Designing a minibinder against the nicotinate dehydrogenase FAD-subunit

The target is the FAD-subunit of nicotinate dehydrogenase from Clostridium.

Target sequence: MVEGYLPKDLDDALKVLNEKDVIIYAGGTDLMVRNKNAASLLPKFDKNLLYVGHLKELKEINVLEDSLEIGSACTLSSLLRSEKTPESLKESIRQIASPAIRNMGTIGGNICNASPAGDTLPILYALDAKLKLVSENSSREVHIEDFILGPRKIILERTEILKSIIIPKAGLNKLYYEKVGARKASAISKLSFIGLAEVKEGRVKDIRIAIGSVAPKVVRVREAEDFIKEKNLEDIKSQMGEIYKIYSKEIVPIDDQRSTAVYRKTVALRLIQYFLNTKI

Starting binder sequence: NLLEELIEEYKGLFDSDEGKEIFEEFLEVAKNGDAEKVQKFFKKANPKINQEQVIAFFILFHVFQQEAEQ

Predicted complex (target, then binder):
Amino acid sequence: MVEGYLPKDLDDALKVLNEKDVIIYAGGTDLMVRNKNAASLLPKFDKNLLYVGHLKELKEINVLEDSLEIGSACTLSSLLRSEKTPESLKESIRQIASPAIRNMGTIGGNICNASPAGDTLPILYALDAKLKLVSENSSREVHIEDFILGPRKIILERTEILKSIIIPKAGLNKLYYEKVGARKASAISKLSFIGLAEVKEGRVKDIRIAIGSVAPKVVRVREAEDFIKEKNLEDIKSQMGEIYKIYSKEIVPIDDQRSTAVYRKTVALRLIQYFLNTKI
Amino acid sequence: NLLEELIEEYKGLFDSDEGKEIFEEFLEVAKNGDAEKVQKFFKKANPKINQEQVIAFFILFHVFQQEAEQ
Repeated sequence: MVEGYLPKDLDDALKVLNEKDVIIYAGGTDLMVRNKNAASLLPKFDKNLLYVGHLKELKEINVLEDSLEIGSACTLSSLLRSEKTPESLKESIRQIASPAIRNMGTIGGNICNASPAGDTLPILYALDAKLKLVSENSSREVHIEDFILGPRKIILERTEILKSIIIPKAGLNKLYYEKVGARKASAISKLSFIGLAEVKEGRVKDIRIAIGSVAPKVVRVREAEDFIKEKNLEDIKSQMGEIYKIYSKEIVPIDDQRSTAVYRKTVALRLIQYFLNTKI
Repeated sequence: NLLEELIEEYKGLFDSDEGKEIFEEFLEVAKNGDAEKVQKFFKKANPKINQEQVIAFFILFHVFQQEAEQ
């Protein structure tokens, strides 16, 4: 016998989670579409189900002094409607398949699913997102890069709930988003590229490049970003070879089919050069 | 509309006379998004429903909440 629970508030949800063996259900891993193919996303569990999508404490969007805090149960559509949501995050959300999927899916569910093809992860990596994890008696903040261990593998403990996503404020004034289908290996693979920068008087004050669907995790190469920081645009162009070498060394593509992996890496490196040459 | 389509699709999971009554009660209770009423509904319904029916109700409630927020 499987029971459904709707807790009264976050404290009640954490109590249920601590006392019972439950699966959290909030929309993100339960995306439903109009056709019945979405029913294949309803795996059969031996566990009880805990709904948290109604909890006001998980649906808030708070502008703080140096950051934005987004509740984990905020739907993707609600983030698009909010004036508080950064345009860079909105651009990534708009690339997700349909309005119906955006209405059902939550940002917390997208993160916890940890899909290598997840469209929201690259932008969250680029925005330096932190995740607030709560349990009955404690809380912790972790960087999204440390939260996701690999495809569909996360550090969330059984008694923890992802409460919120914390996005630090930044002076980023350059945005480039690109989504590219892989050509061969007979599989459609979509590569996501996010380039963010703060460029002031021809000098790069901040640079962030995140690439999804090339490797098991979102690729972000801090060594390369640190090399680019504080350079003017002429020096970046003249030193493109060194930047390429750093990225080429660190991008290790997924390879069940060698030609597909080579293609993904080639496209990623071309998009990096394109962004640095033309968009900053 | 997505909600109407899901209601029509999921009512088929509740084919018995008792199941139809449970489904109709859920729709009445959930239409305004009142979580306390839905919580009380699940306490009563849990012994009489299976996992697939629980998931269907969670999906419907999720959509009801999205419409109430607009």

Every structure and outcome here is a computed prediction, and none has been confirmed by experiment.

1. Would swapping the starting design for the Q39R variant improve our hit against the target? Prediction: Yes, an improvement. In the binder's third helix, Q39 rests against target L6 and hydrogen-bonds to its backbone. Arginine keeps both interactions and also reaches target K8. Since both residues are positive, the benefit probably comes from extra packing by the longer side chain. Q39R becomes the running best.

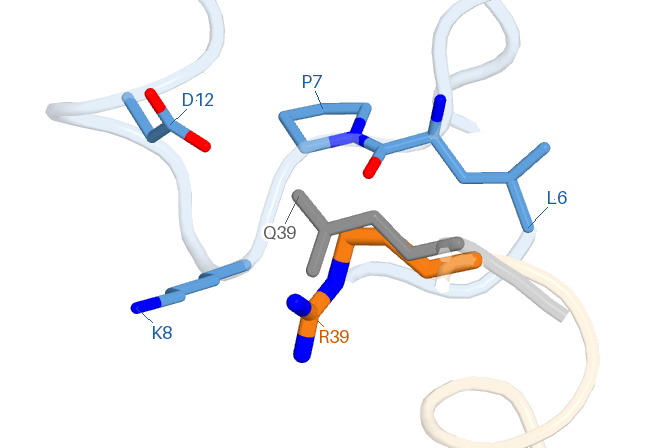
Q39R near target L6, P7, K8 and D12, with the old side chain in gray, the new one in orange and target residues in blue. These views use one predicted model apiece and draw its polar contacts as dashes; the description keeps to bonds found in a majority of the models.

2. Evaluate I59M: better binder, worse binder, or equivalent? Prediction: Equivalent. I59, in the binder's fourth helix, touches target M32, whereas the more flexible methionine lies against target Y25, G28 and M104. One set of hydrophobic contacts seems to replace another of similar value, and the running best keeps I59.

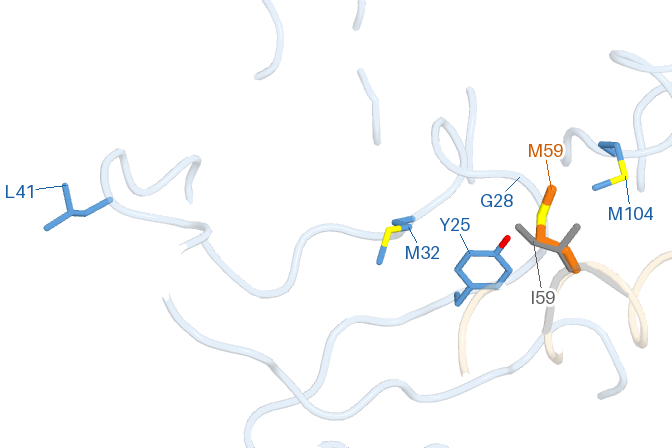
I59M with target Y25, G28, M32 and M104.

3. Is the L13W variant predicted to be the better binder here? Prediction: No, far worse. L13, in the binder's first helix, only grazes target L41. With tryptophan, the binder cannot be placed reliably on the target, so there are no new contacts to explain the loss. The bulky ring may disturb the binder's own packing or its approach to the target. L13 stays.

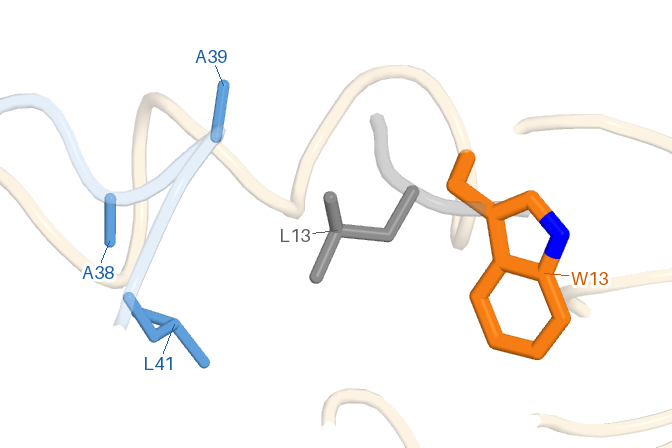
L13W laid onto the earlier design's pose, near target A38, A39 and L41.

4. Statement: H62I would impair recognition of the target. True? Prediction: True, recognition is expected to suffer badly. H62, in the binder's fourth helix, sits against target G27, Y51 and M104, and hydrogen-bonds to Y51 and the backbones of A26 and M104. Isoleucine keeps the packing partners but none of those bonds. Binder V63 also loses target M104, while binder Q66 gains a bond to the target's N103 backbone. A branched aliphatic side chain may be a poor substitute for a flat ring here. The edit is dropped.

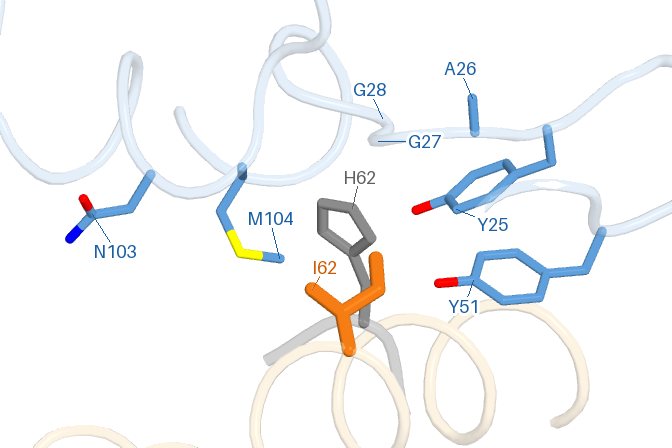
H62I with target A26, G27, Y51 and M104.

5. What does H62W do to binding? Prediction: Nothing notable; modelled binding holds steady. Tryptophan keeps histidine's packing partners and its bond to the target's M104 backbone, and adds contacts with target Y25, G53, T75 and T106. The bond to target Y51 now involves backbone, and the one to A26 disappears. Nearby, binder Q65 gains target Y51 as binder F61 loses target H54. The site appears to accept a larger ring without rewarding it, and H62 stays.

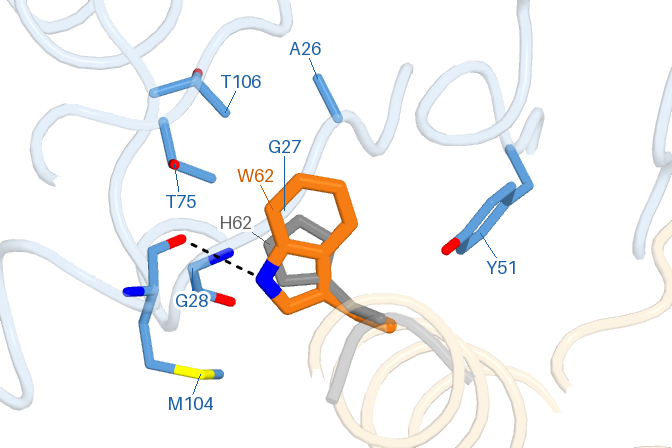
H62W with target G27, Y51, T75, M104 and T106.

6. Rate I59R as positive, negative, or null for affinity. Prediction: Null, most likely. Arginine gives up isoleucine's contact with target M32, hydrogen-bonds to target Y25 and leans on target M104. Binder Q66 also bonds to the target's N103 backbone. The cost of confining a long, charged side chain may cancel these gains. The running best is unchanged.

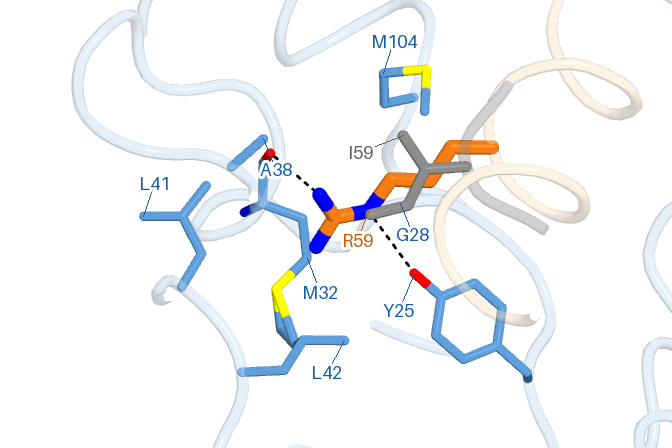
I59R with target Y25, M32 and M104.

7. Would swapping the running best for the V63F variant improve our hit? Prediction: No, it's a lateral change. V63, in the binder's fourth helix, touches target M104, and phenylalanine extends that contact to N103. Binder Q66 gains a bond to the target's N103 backbone, but binder H62 stops packing against M104. The gains and the loss plausibly balance, and V63 stays.

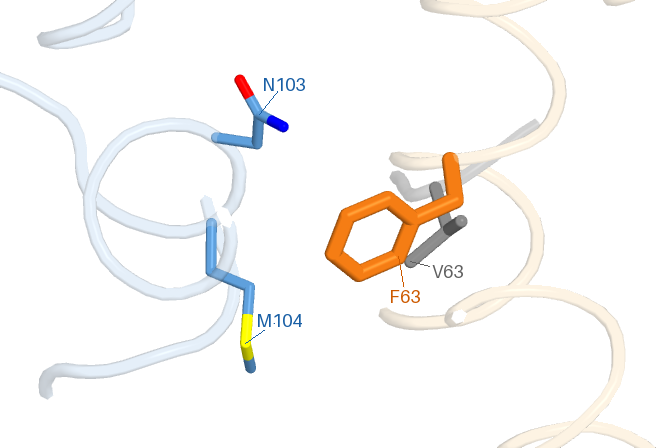
V63F with target N103 and M104.

8. Evaluate K40A: better binder, worse binder, or equivalent? Prediction: Equivalent. Neither lysine nor alanine makes a lasting target contact from this position in the binder's third helix, which probably explains why removing the charge matters so little. The edit is not carried forward.

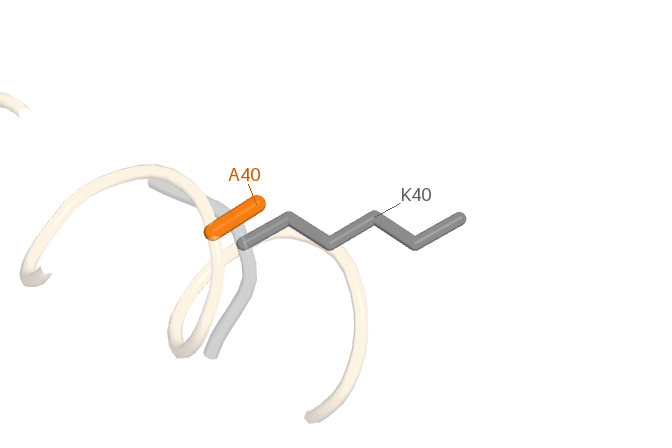
K40A, with no target residue close enough to be drawn.

9. Is the V63L variant predicted to be the better binder? Prediction: No, comparable. Leucine rests on target M104 just as valine does. Together with V63F, this suggests that a small hydrophobic side chain already collects what this spot offers. The running best keeps V63.

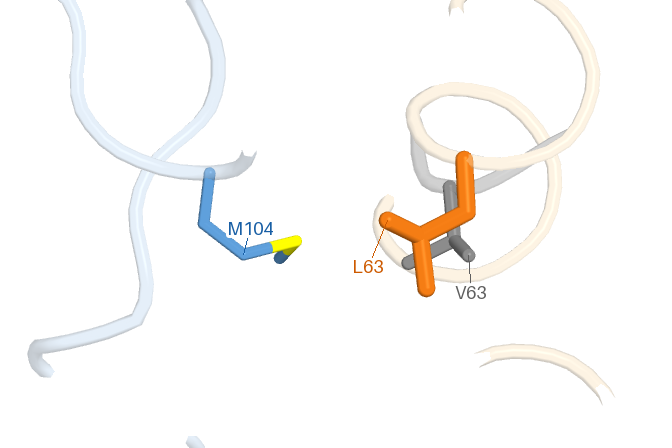
V63L with target M104.

10. Statement: R39K would impair recognition of the target. True? Prediction: True, recognition is expected to be impaired. Lysine still touches target L6 and forms a salt bridge with target D12, but it loses arginine's bond to the L6 backbone and its packing against K8. Positive charge alone seems insufficient, and arginine's reach and hydrogen-bonding geometry may suit this target loop better. R39 stays.

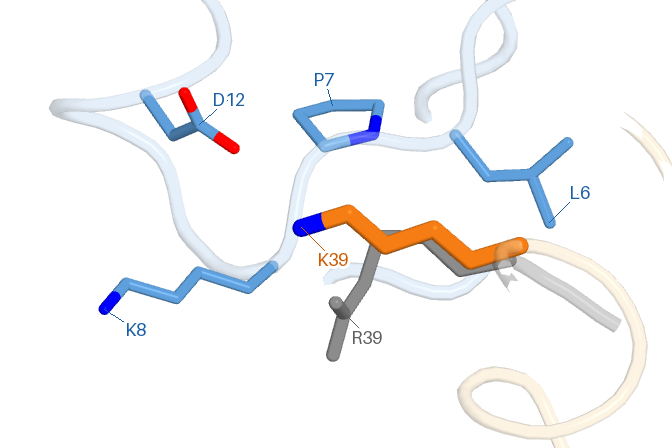
R39K with target L6, P7, K8 and D12.

11. What does I59T do to binding? Prediction: It strengthens modelled binding. Threonine trades isoleucine's contact with target M32 for a hydrogen bond to target Y25. Arginine also bonded to Y25 without benefit, so the advantage may lie in making that bond from a small, uncharged side chain. I59T joins Q39R in the running best.

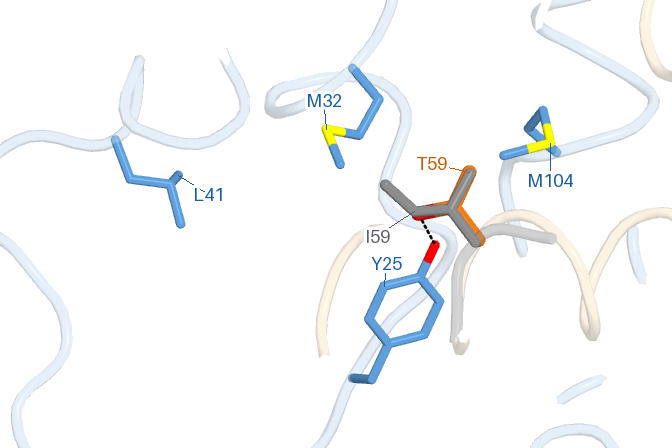
I59T with target Y25, M32, L41 and M104.

12. Rate E9K as positive, negative, or null for affinity. Prediction: Negative, most likely. E9, in the binder's first helix, brushes target N35 and K36, while lysine makes no lasting contact. Elsewhere, binder R39 loses the bonds it makes in the running best to the target's L6 and P7 backbones, and binder F58 loses target L50. Repulsion from target K36 could shift the binder, though the local contacts are too faint to establish this. E9 stays.

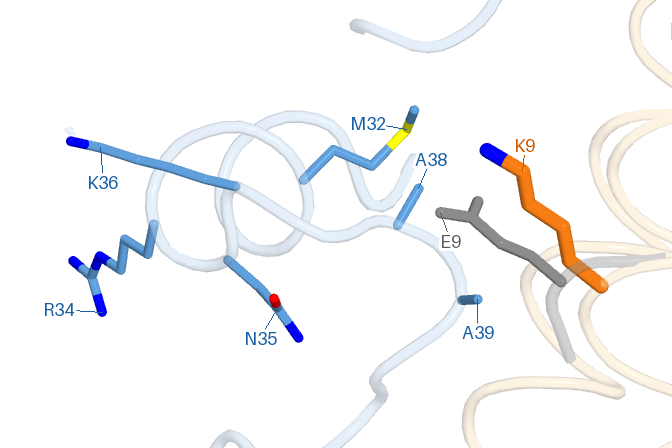
E9K with target R34, N35 and K36.

13. Would swapping the running best for the H62N variant improve our hit? Prediction: No, a setback. Asparagine still touches and hydrogen-bonds to target Y51, but loses histidine's contacts with target G27 and M104. Binder R39 loses both backbone bonds and sits near the like charge of target K8, and binder F58 loses target L50. A small polar group apparently cannot fill this site as a ring does. The edit is dropped.

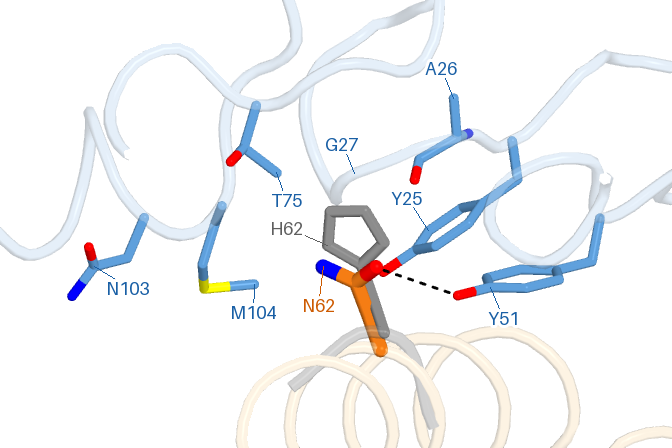
H62N with target G27, Y51 and M104.

14. Evaluate H62F: better binder, worse binder, or equivalent? Prediction: Equivalent. Phenylalanine makes none of histidine's hydrogen bonds, yet it keeps the packing against target G27, Y51 and M104 and adds T75. Binder T59 gains a backbone hydrogen bond with target Y25. Binder R39 and F58 change as they do with H62N, so those shifts alone need not be costly. Across the variants at position 62, an aromatic ring seems to matter more than hydrogen bonding. H62 stays.

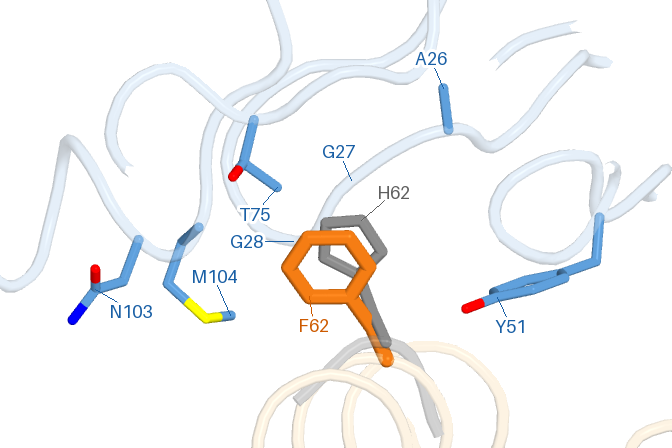
H62F with target G27, Y51, T75 and M104.

15. Is the Q65I variant predicted to be the better binder? Prediction: Yes, better. Q65, late in the binder's fourth helix, touches target H54. Isoleucine keeps that contact and adds target Y51, and its hydrophobic surface probably suits the two rings better than a polar amide does. Q65I is carried into the running best.

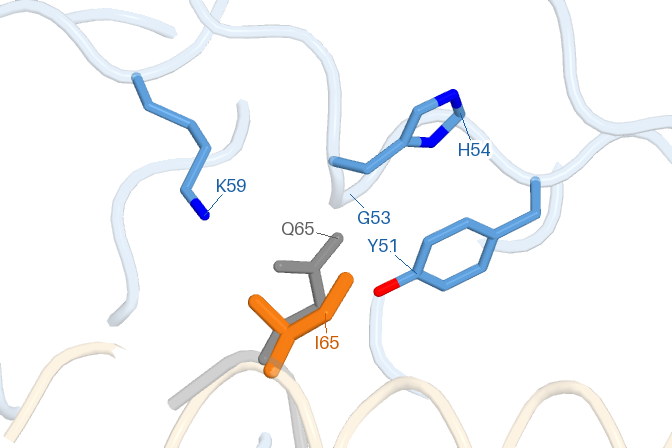
Q65I with target Y51, G53, H54 and K59.

16. Statement: V29T would impair recognition of the target. True? Prediction: Not true; recognition is expected to stay steady. Neither valine nor the similarly shaped threonine keeps any contact with the target from this site in the binder's second helix, so the added hydroxyl likely has no bearing on the interface. V29 stays.

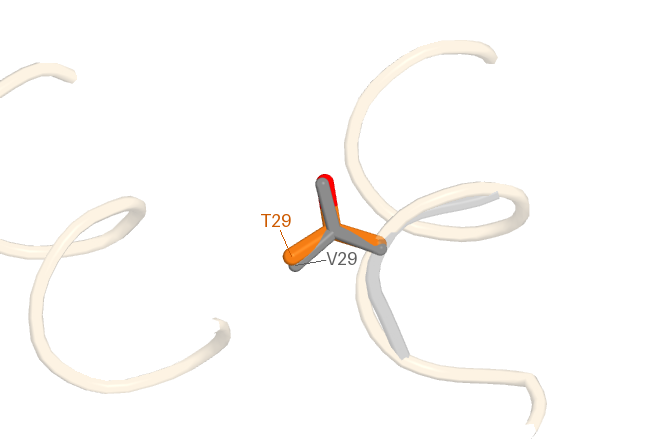
V29T, with no target residue near enough to be shown.

The overall best design carries Q39R, I59T and Q65I. It is predicted to bind far better than the starting design, and its interface is modelled with confidence.

Final binder sequence: NLLEELIEEYKGLFDSDEGKEIFEEFLEVAKNGDAEKVRKFFKKANPKINQEQVIAFFTLFHVFIQEAEQ

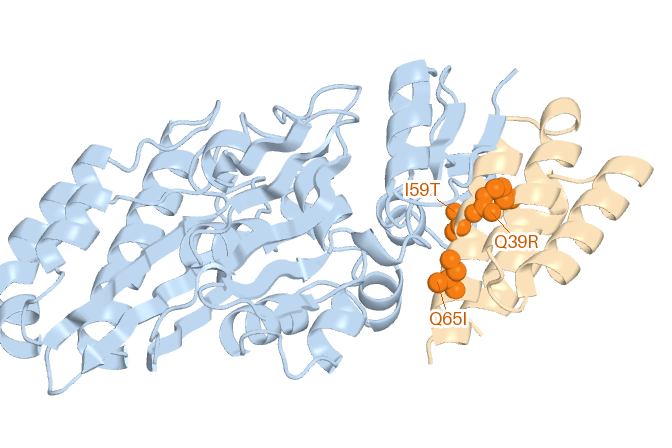
The whole final complex, with the target in pale blue, the binder in pale orange and the side chains changed by Q39R, I59T and Q65I as orange spheres.

The predictions favor a binder whose third and fourth helices lay hydrophobic side chains across target G4, L6, L49 and Y51. Binder V38, F42, V54, I55, F58 and F61 supply that surface. Around it, binder N46 and Q51 bond to the backbones of target G4 and F45, and binder E69 pairs with target K59. These positions were not edited, so their importance is inferred from contacts alone.

Among the edited binder positions, the predictions favor arginine at 39 against the target's L6 to K8 loop, a small hydrogen-bonding threonine at 59 beside target Y25, and hydrophobic isoleucine at 65 against target Y51 and H54. Position 62 does best with an aromatic ring against target G27, Y51 and M104, where histidine, phenylalanine and tryptophan fare alike. Valine is enough at 63, and the edits tried at 29 and 40 bring nothing. The predictions disfavor isoleucine or asparagine at 62, lysine in place of R39 or E9, and tryptophan at 13.